The target is a NUDIX hydrolase from Bacillota.

Target sequence: MEKDSSYQLNQQGFRYKAAAIIIEQGTVAFMTNPDEDYYYPLGGAVQLGESSEAAVKHEVLEETGQAYKIDRLLFVHENFFKPDSGQLAGLNCHEISIYYLMTSKGHQFPSLSDDEAAE

Starting nanobody, numbered sequentially along the chain: QVQLQESGGGLVQAGGSLRLSCAASGSTSDILMTGWYRQAPGKLRELVAAILSTGITFYADSVKGRFTISRDNAKNTVYLQMNSLKAEDTAVYYCNALVFEGERLPEYWGQGTQVTVSS

Modelled complex:
């Protein structure tokens, strides 16, 4: 079993993610759940022994159906919240996410849209 | 929760300039991206320009070289400098922000400001 770079201690949890910003022809790609009216970033957990660059590439491929290259590291986001679901649900989570800018391919997102209605 | 207030719209002759402002208030510490959208009567809303928290900007092709987006962090305000205005720029301009809230990226919108370019 692959294992996320995460741990729990009492009521606290930690997790490590890699996320992507993709901009194509004036639109920015985000994930959406059709039953929810909010977005969340492209990306996912970094596995133990996996680089964040490898993680962001395969998560983007899974989520968009297309392979993207990394342009550059953008920023590190430190986040403190209580997740609703997943391994750390209900815990006081400390999350580190590395955000990468992905290289534009120069076309529209046929399966994704910008940050307004349906992405 | 974030509130956005646009200002600076009005009537201007073709070739003229306007500067739009988007002042953010409330829980503004975790804004990922602020953008300007516009909607002309009978048209779909379109992205005009956006600025990431890192300062990276992008523009619709129709406004490149004429419009500049910028941010004043001390005032929590994003500006759209619009130069060389054309009749085709006539629209209601909306400010939009994507904000980290836990694992989610909810959108917030201003109420819009009218820009009218006369010939």

All structures and binding effects described here, however plausible, were computed rather than measured.

The first step, Leu98→Arg with Glu103→Ser in the binder's CDR3, was worth a look because it left predicted binding about where it was. Arg98 kept leucine's contact with target Phe30 but not with Tyr39. Ser103 stayed against target Phe81 and gave up the salt bridge to Arg15, while binder Leu52 picked up target Leu74. The salt bridge thus seemed dispensable in this combination. The starting design remained the parent, the best design so far and the basis for the next step.

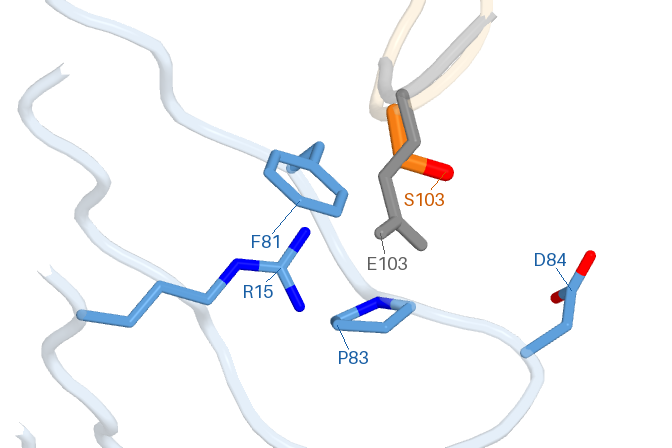
Glu103→Ser near target Arg15 and Phe81, with the old side chain in gray, the new one in orange and target residues in blue. In every panel, a dashed line is a polar contact in that particular model; the text follows the consensus of the predictions, so the two can differ.

Met33→Leu in CDR1 and Leu98→Tyr in CDR3 rendered the binder more potent than the parent in the prediction. Methionine had touched target Val28 and Phe30, whereas Leu33 touched only Val28. Tyr98 lay against target Phe30 and Tyr39, as leucine had, and binder Leu32 gained target Ile21. A ring may suit those aromatic neighbours, although neither replacement was tested alone. Both were carried forward.

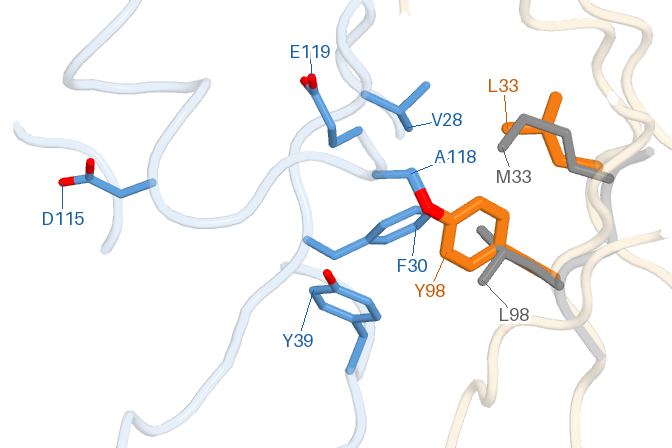
Leu98→Tyr and Met33→Leu with target Val28, Phe30 and Tyr39.

For Asp30→Gln, Tyr98→Gln and Glu103→Phe, the verdict was lower predicted affinity than the parent's. Asp30's hydrogen bond to target His77 gave way to a glancing contact, and Gln98 held target Phe30 but not Tyr39. Phe103 met target Phe81 but could not pair with Arg15, and binder Leu33 left target Val28. Since similar losses at 98 and 103 had been tolerated in the first step, the missing hydrogen bond was a reasonable suspect.

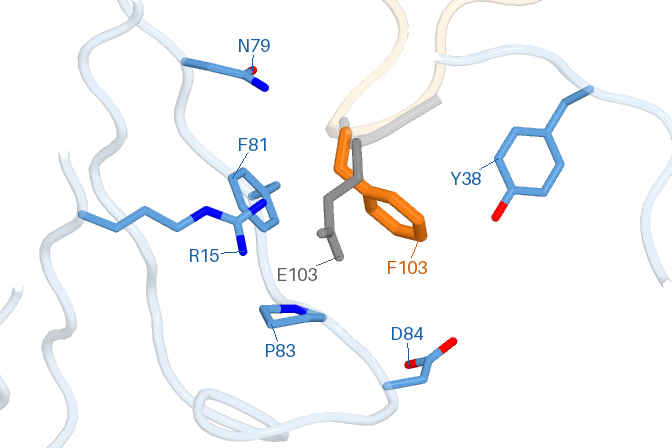
Glu103→Phe among target Arg15, Phe81 and Pro83.

With Phe100→Lys and Gly102→Asn swapped in, the nanobody ended up a far weaker predicted binder. In the parent's CDR3, Phe100 had rested on target His77 and Tyr99, and the Gly102 backbone had hydrogen-bonded to target Asn79. The variant could not be placed reliably on the target, so its contacts were unknown. Burying a charge where a ring had been would plausibly be costly, but the glycine replacement may also have mattered.

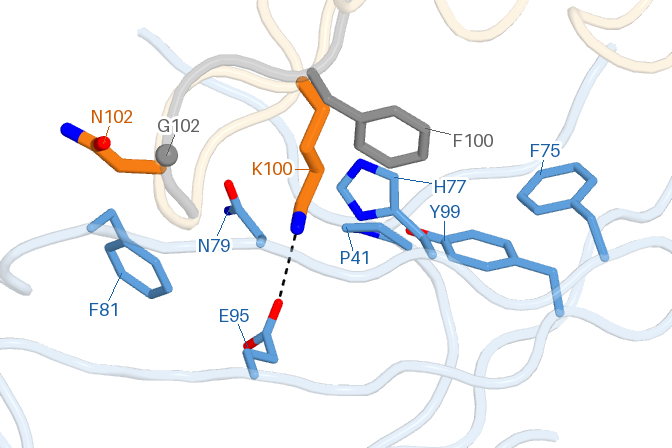
Phe100→Lys and Gly102→Asn with target His77, Asn79 and Tyr99.

The variant carrying Ser53→Phe and Phe58→Leu in CDR2, plus Glu107→Ile in CDR3, seemed in the model to bind less strongly than the parent. Phe53 settled on target Phe75, which serine had only grazed. Leu58 added target Gly26 and Val28 to the existing Ile23 contact, Ile107 kept target Tyr39, and binder Ile56 reached target Leu74. However, binder Leu32 and Leu33 lost target Ile21 and Val28, respectively, suggesting that CDR2 had gained at CDR1's expense.

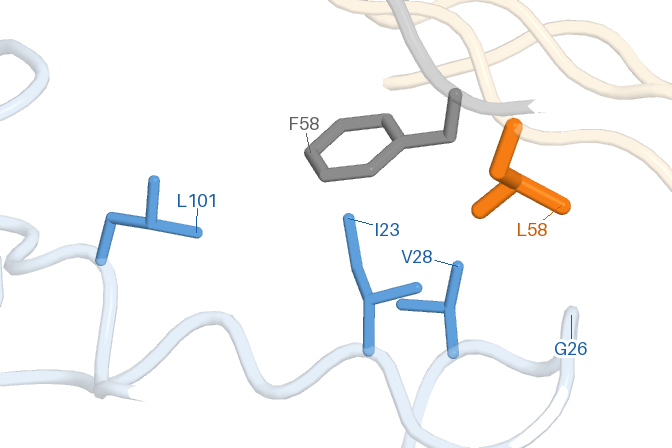
Phe58→Leu beside target Ile23, Gly26 and Val28.

Leu32→Phe with Tyr98→Phe deserved attention because it impaired computed binding. Phe32 added target Tyr99 to leucine's contacts with Ile21, Phe30 and Phe75. Phe98 kept target Phe30 and Tyr39 and also touched Glu119. Elsewhere, binder Ile56 gained target Leu74, but Leu33 lost target Val28 and Phe100 lost target Tyr99. Either that rearrangement or the missing hydroxyl at 98 could have outweighed the gains.

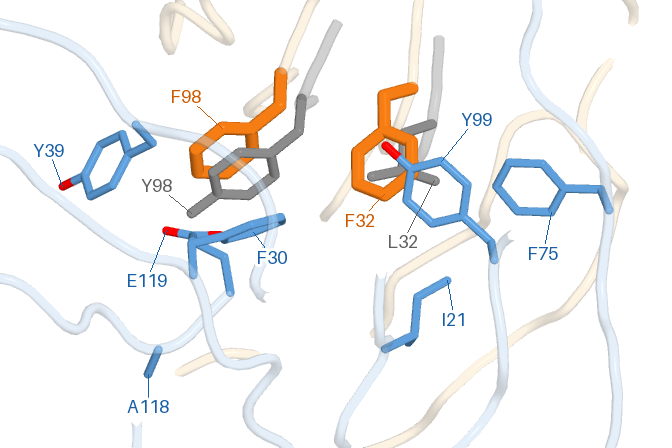
Leu32→Phe and Tyr98→Phe with target Ile21, Phe30, Tyr39, Phe75 and Tyr99.

Tyr98→Asp and Phe100→Tyr were predicted to make the binder less potent than the parent. Tyr100 preserved the ring's contacts with target His77 and Tyr99 and added a hydrogen bond to the latter. Asp98 stayed by target Phe30 but lost Tyr39. Binder Leu32 traded target Ile21 for Tyr99, Leu52 reached target Phe75, and Leu47 formed a backbone hydrogen bond with target Gly26. A carboxylate is costly to strip of water beside an aromatic ring, which may explain why the new bonds were not enough.

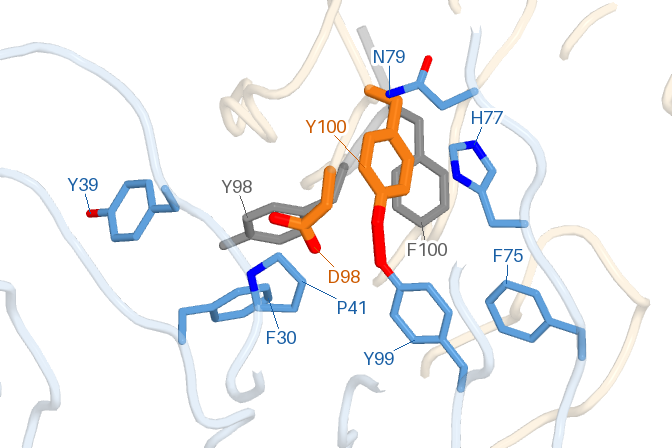
Phe100→Tyr and Tyr98→Asp near target Phe30, Tyr39, His77 and Tyr99.

After Gly102→Tyr, Arg104→Lys and Glu107→Asp, predicted affinity stood at about the parent's level. Tyr102 kept the backbone hydrogen bond to target Asn79 and laid its ring on Phe81, so glycine was apparently not required. Lys104 held target Tyr38 but lost the salt bridge to Asp84, and Asp107 still touched target Tyr39. The gain and loss may have cancelled, or both may have been minor. The parent was kept.

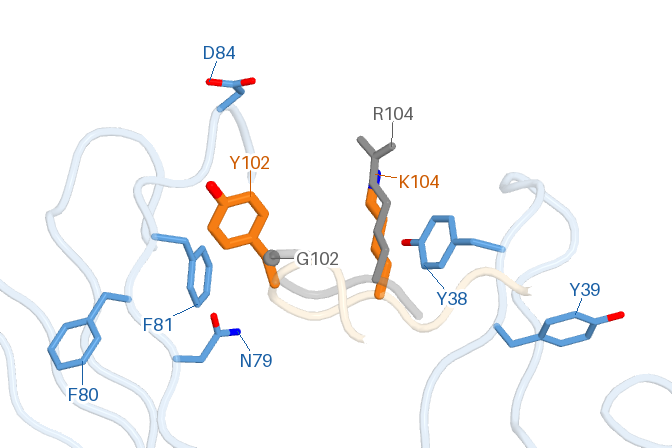
Gly102→Tyr and Arg104→Lys with target Tyr38, Asn79, Phe81 and Asp84.

Putting in Leu52→Met and Glu103→Trp left a binder that was modelled as weaker. Leu52 had touched target Ile21 and Leu74, while methionine touched Leu74 and Phe75. Binder Leu32 lost target Ile21 as well. Trp103 spread across target Phe81 and Pro83, sacrificing the salt bridge to Arg15. As with Phe103, a large ring here accompanied a decline, although the retreat from Ile21 offered another explanation.

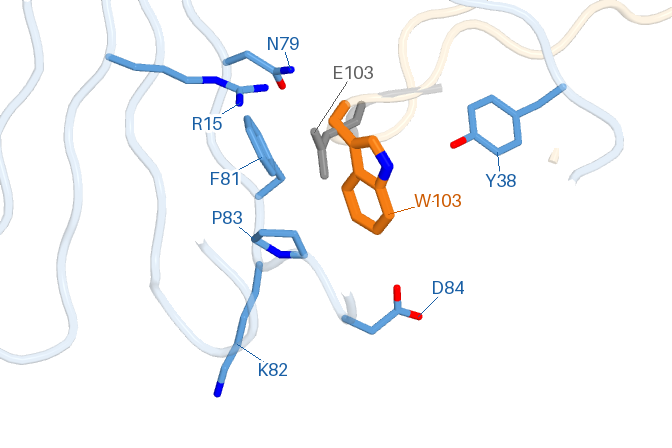
Glu103→Trp near target Arg15, Phe81 and Pro83.

It appeared from the prediction that the Asp30→Asn, Ile56→Ser variant bound less strongly than the parent. Binder position 56 only brushed target Arg72 and Leu74 with either side chain. Asn30, however, lost the hydrogen bond to target His77 and found no stable partner. Because asparagine is close to aspartate in shape, this suggested that the histidine prefers a charged acceptor.

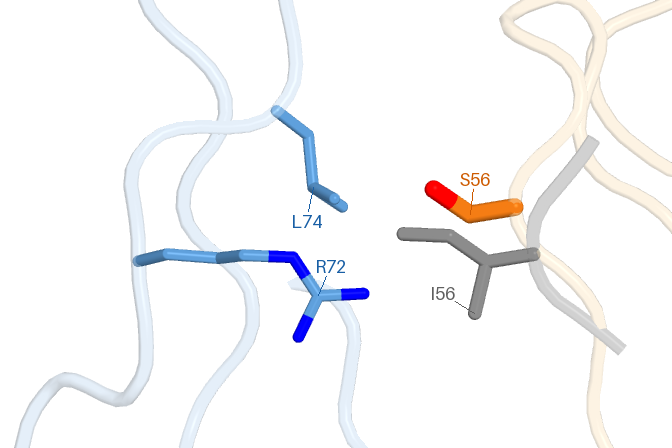
Ile56→Ser beside target Arg72 and Leu74.

The CDR2 combination Leu52→Val, Ser53→Pro and Phe58→Leu merited a look because it improved predicted binding. Position 52 moved from target Ile21 and Leu74 to Phe75, and Pro53 sat against that same ring, which serine had hardly reached. Leu58 only skimmed target Ile23, Arg72 and Leu101. Elsewhere, binder Asp30 drew against target His77, Leu32 reached target Tyr99, and framework Leu47 met target Ile23. A compact, stiffer CDR2 may have seated the whole binder better. All three replacements entered the new parent.

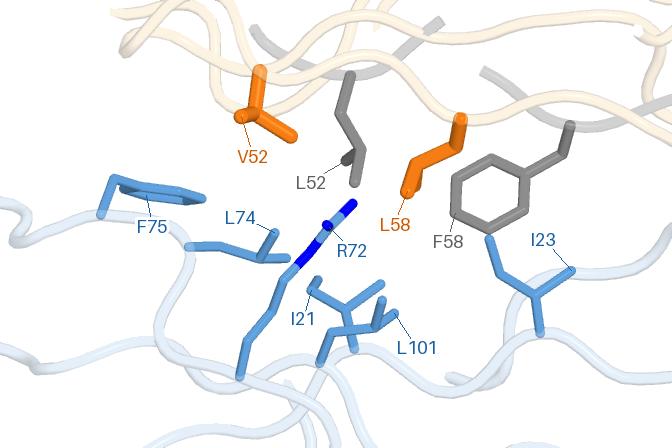
Leu52→Val and Phe58→Leu with target Ile21, Ile23, Leu74 and Phe75.

Tyr98→Leu with Leu105→Tyr was expected to render the binder less potent than this parent. Position 98 touched target Phe30 either way. Leu105 had contacted target Phe30 and Pro41 and joined its backbone to that of Tyr39 by a hydrogen bond. Tyr105 instead lay along target Tyr39, Tyr40 and Pro41 and hydrogen-bonded to Tyr99, without the backbone link. Binder Asp30 also lost target His77, so the larger ring may have shifted the binder's seating.

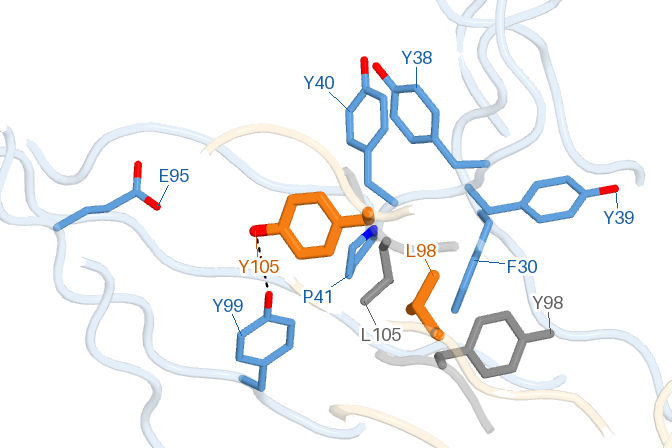
Leu105→Tyr and Tyr98→Leu among target Phe30, Tyr39, Tyr40, Pro41 and Tyr99.

The result for Asp30→Asn, Leu32→Phe and Val52→Ala was sharply diminished predicted affinity. Asn30 again let go of target His77. Phe32 kept target Phe75 and Tyr99 but exchanged Phe30 for His77. Ala52 still touched target Phe75, yet binder Pro53 lost that ring, Thr54 lost its hydrogen bond to the backbone of target Leu74, and Phe100 lost target Tyr99. A new contact between binder Leu58 and target Leu74 apparently could not offset loosening across all three loops.

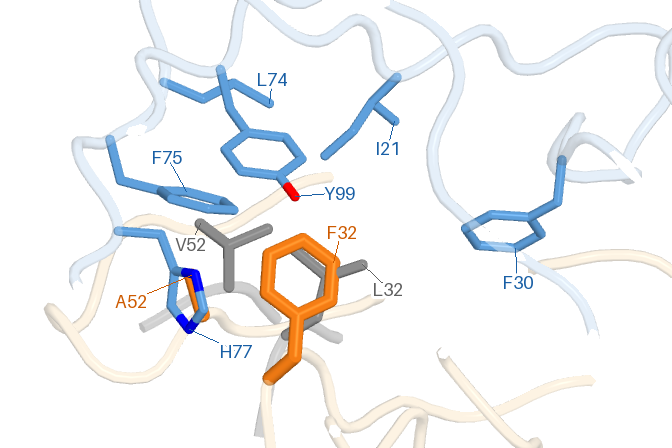
Leu32→Phe and Val52→Ala with target Phe30, Phe75, His77 and Tyr99.

Once Leu32→Phe and Tyr98→Leu were swapped in, the binder came out weaker in the computation. Phe32 added target Ile21 to Phe30, Phe75 and Tyr99, and Leu98 remained on target Phe30. The contacts did not explain the decline.

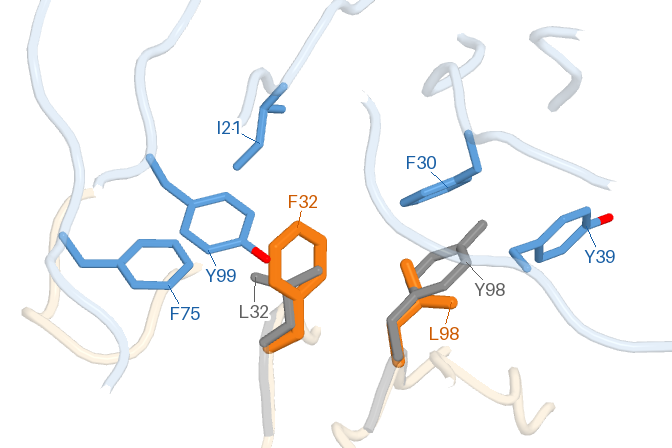
Leu32→Phe and Tyr98→Leu near target Ile21, Phe30, Phe75 and Tyr99.

The Pro53→Thr, Tyr98→Asn and Leu105→Gly variant seemed, as modelled, to bind far less strongly than the parent. Thr53 scarcely reached target Phe75, and Asn98 only grazed target Phe30. Gly105 lost leucine's packing against target Phe30 and Pro41, along with the backbone bond to Tyr39. Binder Asp30 lost target His77, Leu32 moved from target Tyr99 to His77, and Glu103 gained target Pro83. Removing so much nonpolar surface probably left the target's aromatic face poorly covered.

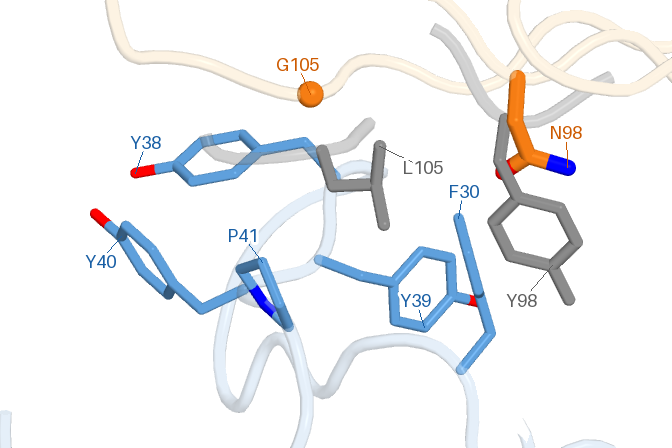
Leu105→Gly and Tyr98→Asn with target Phe30, Tyr38, Tyr39 and Pro41.

Tyr98→Arg with Glu103→Thr was of interest because it hardly moved predicted binding. Arg98 stayed on target Phe30, and Thr103 kept target Phe81 without the salt bridge to Arg15. This echoed the first step. Arginine's long chain and flat, cationic tip can lie against a ring, which may have let it stand in for tyrosine. Neither replacement was carried forward.

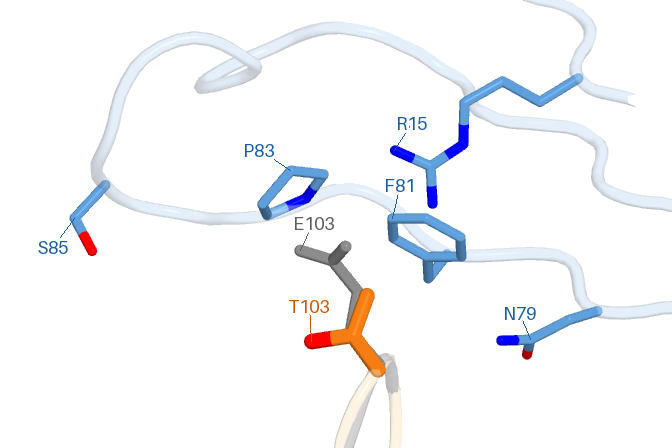
Glu103→Thr beside target Arg15 and Phe81.

Leu32→Phe and Glu101→Lys made the binder more potent than the parent, according to the prediction. Phe32 retained target Phe30, Phe75 and Tyr99 and added Ile21. Binder Val52 gained target Leu74, Phe100 gained target Phe75, and Arg104 regained its salt bridge with target Asp84. Position 101 had no lasting contact before or after, so any effect of the charge reversal was presumably indirect. The earlier, unfavorable Phe32 variants had also replaced Tyr98 or Asp30. The ring may therefore help when those are intact, or Lys101 may have supplied the gain. Both replacements were kept.

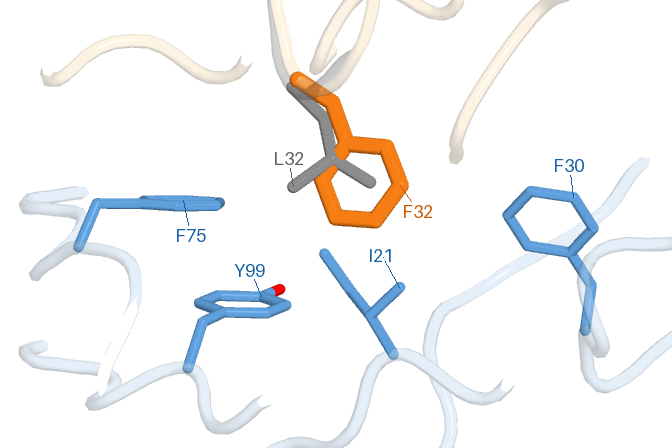
Leu32→Phe among target Ile21, Phe30, Phe75 and Tyr99.

This design was the best overall, with far better predicted binding than the start and a confidently modelled interface. It carried Leu32→Phe, Met33→Leu, Leu52→Val, Ser53→Pro, Phe58→Leu, Leu98→Tyr and Glu101→Lys.

Final sequence: QVQLQESGGGLVQAGGSLRLSCAASGSTSDIFLTGWYRQAPGKLRELVAAIVPTGITLYADSVKGRFTISRDNAKNTVYLQMNSLKAEDTAVYYCNAYVFKGERLPEYWGQGTQVTVSS

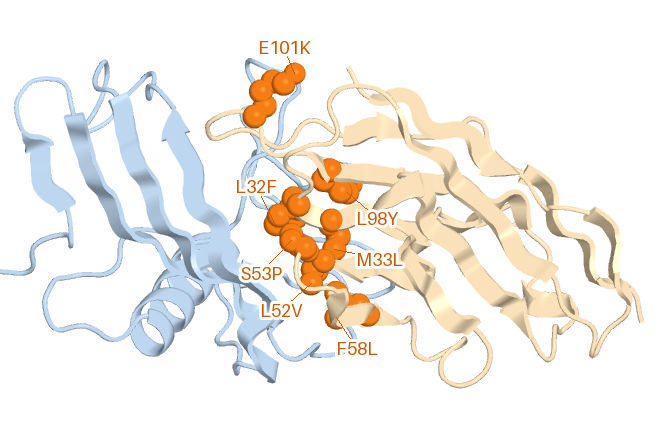
The whole final complex, with the target in pale blue, the binder in pale orange and side chains that differ from the start as orange spheres.

The predictions favored a binder that covered the target's nonpolar strand residues, especially Ile21, Phe30, Leu74, Phe75 and Tyr99. Because replacements always came in groups, the preferences at single positions remained inferences. The favored binder placed aromatic rings at 32 and 100, compact valine and proline at 52 and 53, and leucine at 105. Against target Phe30, position 98 did best with tyrosine and tolerated arginine. The polar anchors that appeared most worth keeping were Asp30's hydrogen bond to target His77 and Leu105's backbone bond to target Tyr39. Binder positions 102, 104 and 107 accepted some change, and 103 accepted small polar residues alongside Arg98.

The predictions disfavored combinations with an amide at 30, aspartate or an amide at 98, lysine at 100, a large ring at 103, or glycine or tyrosine at 105. Extra contacts alone were a poor guide, as designs that gained them while giving up those anchors were predicted to bind more weakly.